Side-chain swaps in a minibinder against a J domain-containing protein

The starting design is a helical, 76-residue minibinder modelled against a J domain-containing protein from Lamiales.

Starting design: MSLEDLSPEELSDLRDIAREILKRTGTRFAKRHGLPEEEFRRIDREAKTPTEMNDALADQMTDEQFMEYLRELPSQ

Target: MECNKDEAVRAKEIAEKKMENNDFEGARKIALKAQNLYPELENITQLLSICEVHCSASNRLLGSEKDWYGILQVEKLADELMVKKQYRRLALILHPDKNRFPGAEAAFKLICEANAVLSDPAKKSLYDSKIKVSVRSAPVNPPHHQINKNSQPNKIHFYEINLLYYLVPTHLYISHKNQ

Modelled complex:
Amino acid sequence: MECNKDEAVRAKEIAEKKMENNDFEGARKIALKAQNLYPELENITQLLSICEVHCSASNRLLGSEKDWYGILQVEKLADELMVKKQYRRLALILHPDKNRFPGAEAAFKLICEANAVLSDPAKKSLYDSKIKVSVRSAPVNPPHHQINKNSQPNKIHFYEINLLYYLVPTHLYISHKNQ
Amino acid sequence: MSLEDLSPEELSDLRDIAREILKRTGTRFAKRHGLPEEEFRRIDREAKTPTEMNDALADQMTDEQFMEYLRELPSQ
Repeated sequence: MECNKDEAVRAKEIAEKKMENNDFEGARKIALKAQNLYPELENITQLLSICEVHCSASNRLLGSEKDWYGILQVEKLADELMVKKQYRRLALILHPDKNRFPGAEAAFKLICEANAVLSDPAKKSLYDSKIKVSVRSAPVNPPHHQINKNSQPNKIHFYEINLLYYLVPTHLYISHKNQ
Repeated sequence: MSLEDLSPEELSDLRDIAREILKRTGTRFAKRHGLPEEEFRRIDREAKTPTEMNDALADQMTDEQFMEYLRELPSQ
């Protein structure tokens, strides 16, 4: 455990160096390893959020279109309310006054651009047409019973962990408790 | 030690602190910008988690107001 933390810190530092050199895919790989070694590593989710935005931005749909849905980390054809919600969650994490990692300002601009396109019904409709993703017509009846809610324990929990680290001096609480 | 090592009660305490920070900043922001305080009282009663609180507060704001609000939130 203690050895894993030291390795995670070193990996995070390597990831930061890669981000300085605009190697966000390489940074993402190393940062994921750091998170696996020590999941609560300080600022690891902020760093990963930057890397994910940049990696998504380099993914081109149907030739030249940016993957705005991927940049906001929402499913394709997410409605405008979900787009706005995810944009605002990412904005909290990526705000350049709060996230000082290399590439944070550019990532923040990318999510702002994605929001500008996907939150406007006319722009969203045009964009969806260009990438040839129509509103998905479910061939099945509306569900009568919910199949299990998303059983991935980390989706909501992960966002809330970011809020806790961002808002509360959790390091003081955690450090005090270890005494 | 990580947040996942905390007891459910300890984690609940941290969640309550985070929710209160969001509420106080949001209430102060609402008064300064003339946003409907009745909605913020409803949010205070209904939002049980920091996630619910932040989402509900954000719904009362334009994107520009939300960006300003984020600058006012304390950080670690």

The binder's N-terminal loop and first helix lie along the target's C-terminal stretch, around Leu164, Val168 and Tyr173. Its third and fourth helices meet the region around target Arg88. All structures and effects here come from computation, not from experiment. Each variant is compared with the reference, the best design so far.

Problem: What does T51Q, in the third helix, do?

Solution: Predicted binding is weaker. Binder Thr51 rests on target Tyr159 and hydrogen-bonds to target Glu160. Glutamine reaches farther, but the variant cannot be placed reliably, so the cause is unclear.

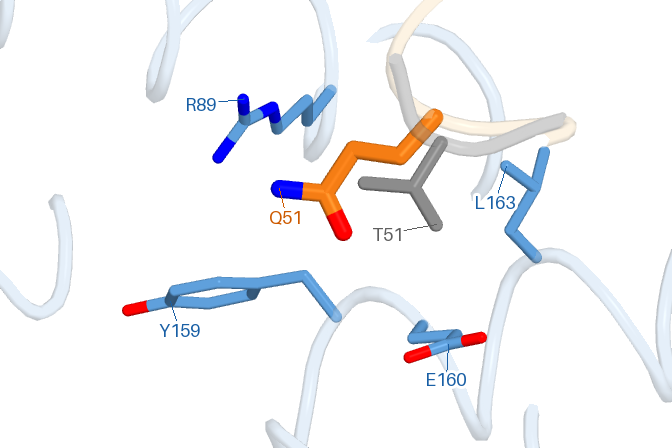
T51Q near target Tyr159 and Glu160, with the old side chain gray, the new one orange and target residues blue. Each close-up shows one of several predicted models, with close polar atoms joined by dashes; only those that persist from model to model count as bonds in the text.

Problem: How does L14V/N54F, in the first and third helices, fare?

Solution: It is computed to be favorable and becomes the reference. Binder Val14 keeps leucine's contact with target Tyr173 and adds Leu164 and Val168. Binder Phe54 trades a hydrogen bond to target Tyr159 for packing against Leu92 and Leu163. Both plausibly bury more hydrophobic surface, though their contributions cannot be separated.

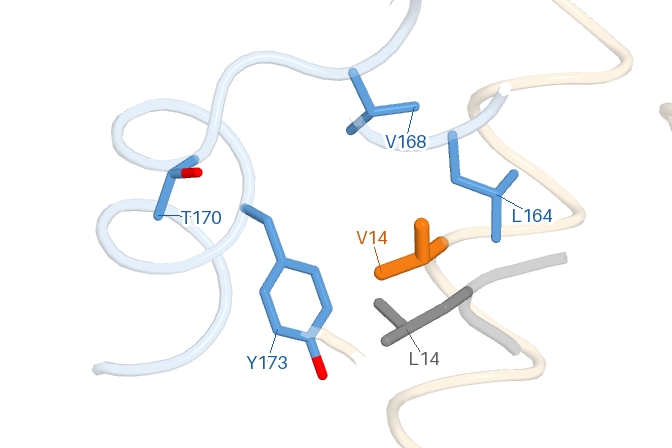
L14V among target Leu164, Val168 and Tyr173.

Problem: What follows from A58E/F66D, two acids near target Arg88?

Solution: A large predicted loss, with no dependable pose. In the reference, binder Ala58 holds target Arg88 through its backbone while binder Phe66 lies against that arginine. Either swap could be responsible.

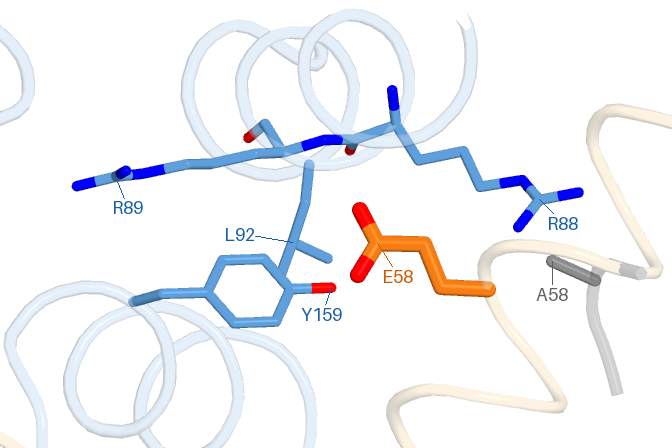
A58E, with the variant laid onto the earlier pose, near target Arg88 and Arg89.

Problem: And A58E alone?

Solution: Predicted binding is essentially unchanged, and the reference stays. Binder Glu58 keeps the backbone bond to target Arg88, which needs no particular side chain. This points to F66D as the likely cause of the previous loss.

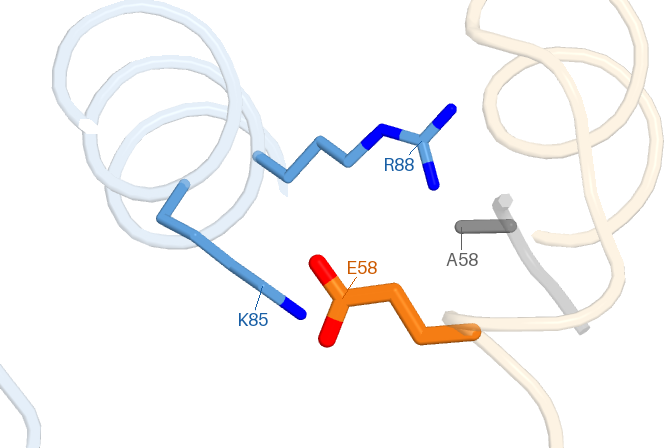
A58E beside target Lys85 and Arg88.

Problem: What about F66D/Q76L, in the fourth helix and at the C-terminus?

Solution: Predicted binding is much weaker, and the pose is again uncertain. Binder Gln76 touches target Pro169 in the reference, but F66D is common to both large losses. A short acid probably cannot replace the ring's packing, even beside an arginine.

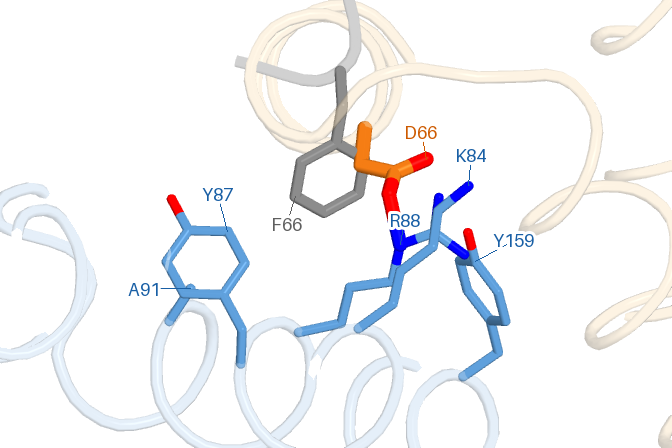
F66D near target Tyr87, Arg88 and Ala91.

Problem: Does R15Y/S75K, in the first and fourth helices, change anything?

Solution: It is computed to be about neutral and is not kept. Binder Tyr15 replaces arginine's salt bridge to target Glu160 with a hydrogen bond and packing, and still meets Leu164, perhaps an even trade. Binder position 75 only grazes the target either way.

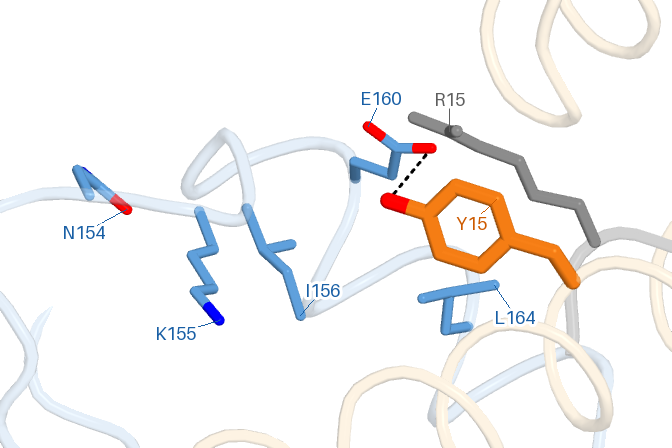
R15Y beside target Glu160 and Leu164.

Problem: What does P74N, late in the fourth helix, do?

Solution: It brings a large predicted gain and becomes the reference. Binder Pro74 only brushes target Lys98 and Tyr166. Asparagine hydrogen-bonds to target Asp97 and Tyr166 and fits against Lys98. Its amide offers donors that proline lacks, which likely suits this polar patch.

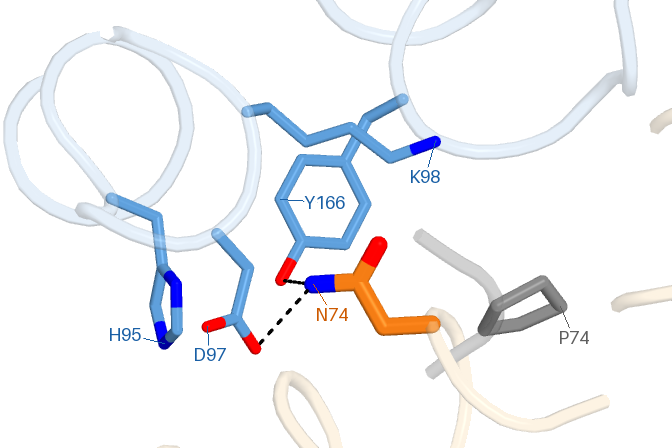
P74N among target His95, Asp97, Lys98 and Tyr166.

Problem: How does the third helix take T51L/A58T?

Solution: Predicted binding is stronger, and both swaps carry forward. Binder Thr51 by now contacts only target Tyr159, whereas leucine also reaches Arg89, His157 and Glu160. Even charged side chains offer carbon surface to lean on. Binder Thr58 keeps the backbone bond to target Arg88, so leucine seems the likelier contributor, though it is not tested alone.

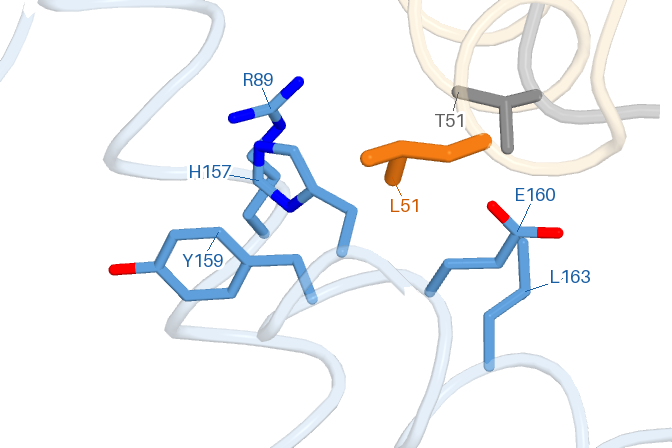
T51L among target Arg89, His157, Tyr159 and Glu160.

Problem: What comes of R15V/I17F in the first helix?

Solution: It is computed to be strongly unfavorable. Binder Val15 still meets target Leu164 but cannot form the salt bridge to Glu160. Binder Ile17 touches target Val168, Tyr173 and His176, while phenylalanine retains only Val168. Lost charge pairing and poorer shape fit may both matter.

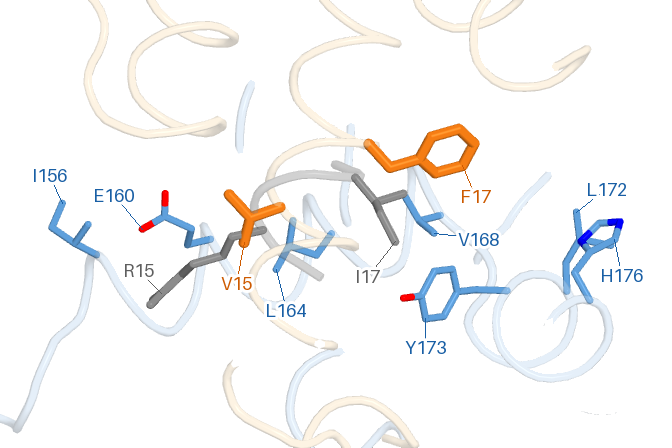
I17F and R15V near target Glu160, Leu164, Val168 and Tyr173.

Problem: What is the effect of L3R/E10D, near the N-terminus?

Solution: The predicted loss is large. Binder Leu3 nestles among target Ile156, Ile161, Leu164 and Tyr165, a hydrophobic patch where arginine finds no lasting contact. Binder Asp10, shorter than glutamate, loses the salt bridge to target Lys177. Either change could be costly.

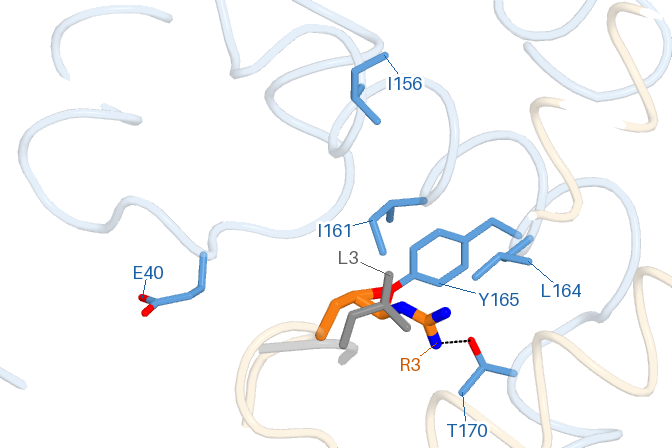
L3R near target Ile156, Ile161, Leu164 and Tyr165.

Problem: How does V14Q/D63F, in the first and fourth helices, compare?

Solution: Predicted binding is far weaker. Binder Gln14 keeps target Tyr173 but loses Leu164 and Val168. Binder Phe63 lies against target Tyr87 and Cys112, giving up aspartate's salt bridge to Arg88 and hydrogen bond to Asn115. Each swap appears to mismatch the polarity of its site.

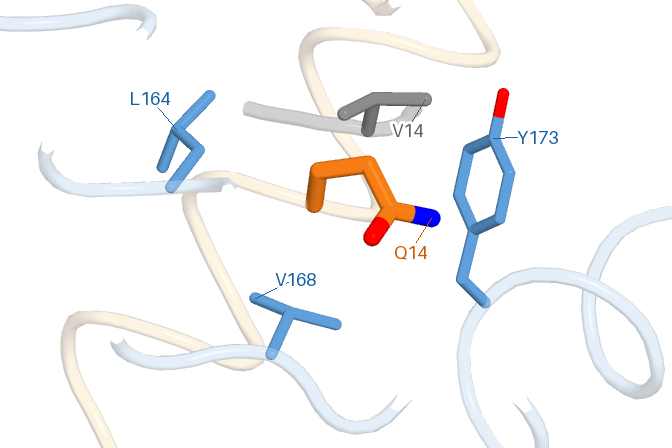
V14Q beside target Leu164, Val168 and Tyr173.

Problem: What does E10V do in the first helix?

Solution: It is computed to be unfavorable. Valine touches target His176, which apparently does not make up for glutamate's salt bridge to target Lys177.

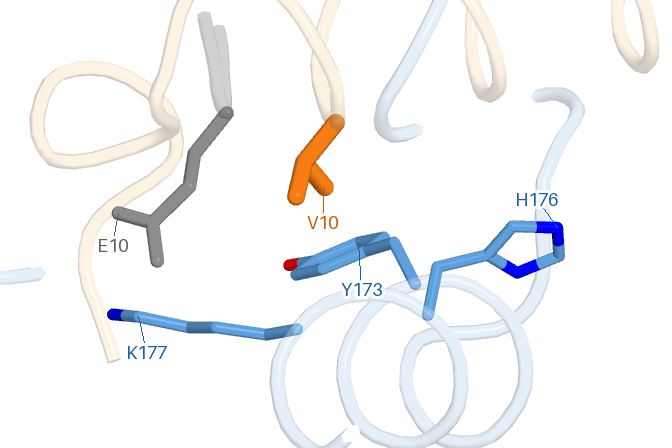
E10V near target Tyr173, His176 and Lys177.

Problem: And D13S, one turn along?

Solution: This is a predicted loss. Binder Asp13 scarcely reaches target Tyr173, and serine makes no stable contact, so the local picture explains little. Elsewhere, binder Met1 leaves target Thr170 and binder Ile17 leaves target His176, suggesting an indirect effect.

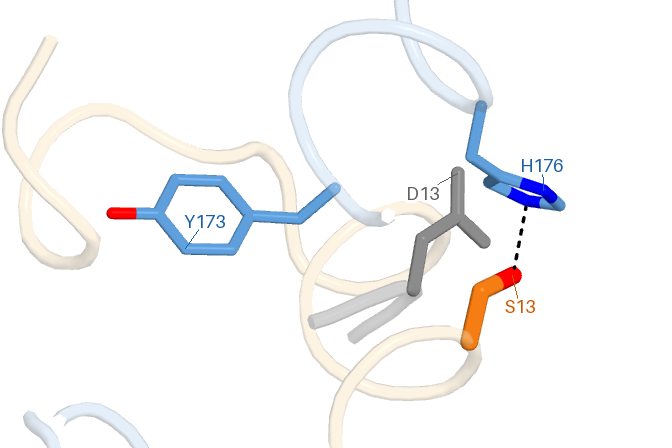
D13S near target Tyr173 and His176.

Problem: What happens with I17D/L51T, in the first and third helices?

Solution: Predicted binding is much weaker. Binder Asp17 only skims target Val168 and Tyr173, a surface probably ill suited to charge. Binder Thr51 regains its hydrogen bond to target Glu160 but lacks leucine's broader packing. The two effects are not separated.

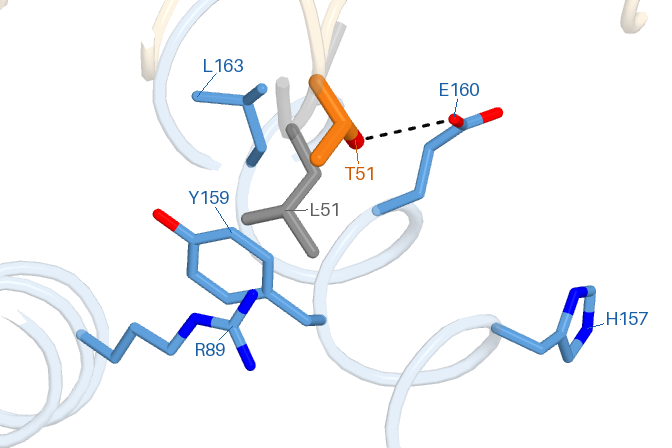
L51T among target Arg89, His157, Tyr159 and Glu160.

Problem: What does L6D do in the N-terminal loop?

Solution: It gives a large predicted loss, which its direct contacts do not explain: leucine hardly meets target Tyr173, and aspartate has no steady partner. Leucine may help position the loop, since binder Met1 and Leu3 also lose contacts, though those slip in many variants.

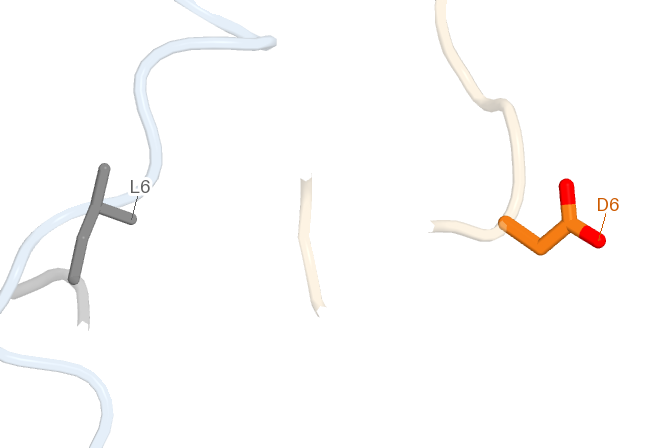
L6D, with the old binder laid onto the new pose and no target residue near enough to draw.

Problem: What about M61D, in the loop before the fourth helix?

Solution: It is computed to be strongly unfavorable, although the backbone bond to target Arg88 survives. Methionine may support the binder's own packing, but the contacts leave the cause open.

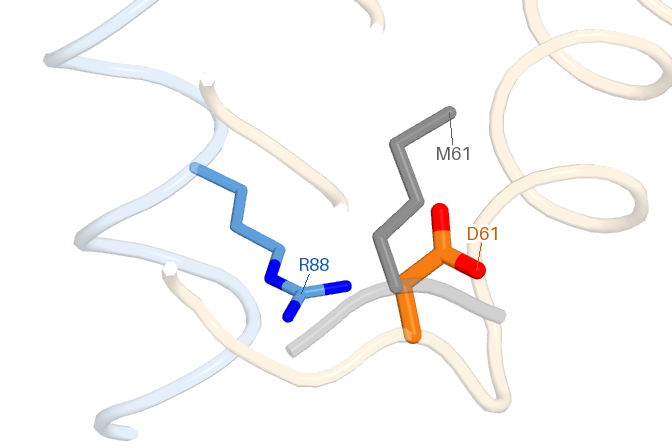
M61D beside target Arg88.

Problem: How does E10M/M67I, in the first and fourth helices, fare?

Solution: Predicted binding is weaker. Binder Met10 touches target Lys177 without a salt bridge. At binder position 67, branched isoleucine barely reaches target Tyr87 and Phe108, where the longer, flexible methionine packs. Both may contribute.

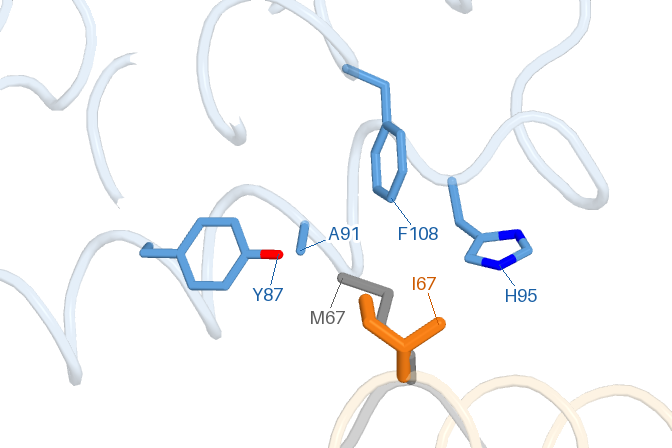
M67I near target Tyr87 and Phe108.

The best design overall carries L14V/T51L/N54F/A58T/P74N. Its predicted binding is far stronger than that of the start, and its interface is modelled with confidence.

Final design: MSLEDLSPEELSDVRDIAREILKRTGTRFAKRHGLPEEEFRRIDREAKTPLEMFDALTDQMTDEQFMEYLRELNSQ

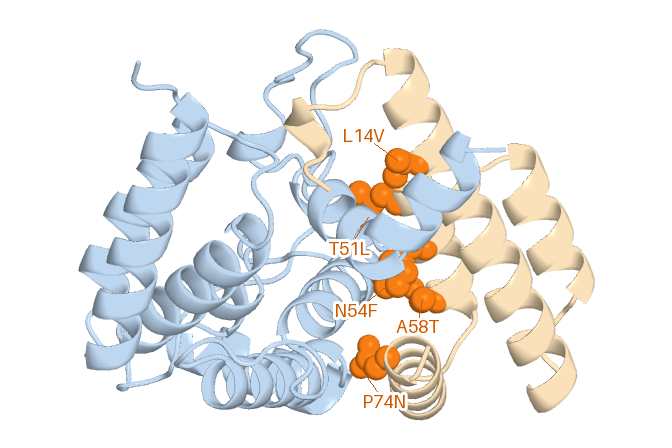
The final complex, with the target pale blue, the binder pale orange and side chains that differ from the start as orange spheres.

Along the target's C-terminal stretch, the predictions favor well-fitted hydrophobic side chains: binder Leu3, Val14 and Ile17, with Leu51 and Phe54 bridging toward target Arg89 and Leu92. Around target Arg88, they favor keeping the binder's aromatic Phe66, flexible Met67 and acidic Asp63. These preferences rest mostly on paired swaps. Single swaps give clearer support to a hydrogen-bonding amide at binder position 74, beside target Tyr166, and to glutamate at position 10, opposite target Lys177. Binder position 58, which bonds through its backbone, is tolerant, and position 15 appears to need a polar group that reaches target Glu160.

The predictions argue against putting charge in place of the binder's hydrophobic residues, even Leu6 and Met61, whose side chains show little contact with the target, and against trading salt bridges for nonpolar contact alone.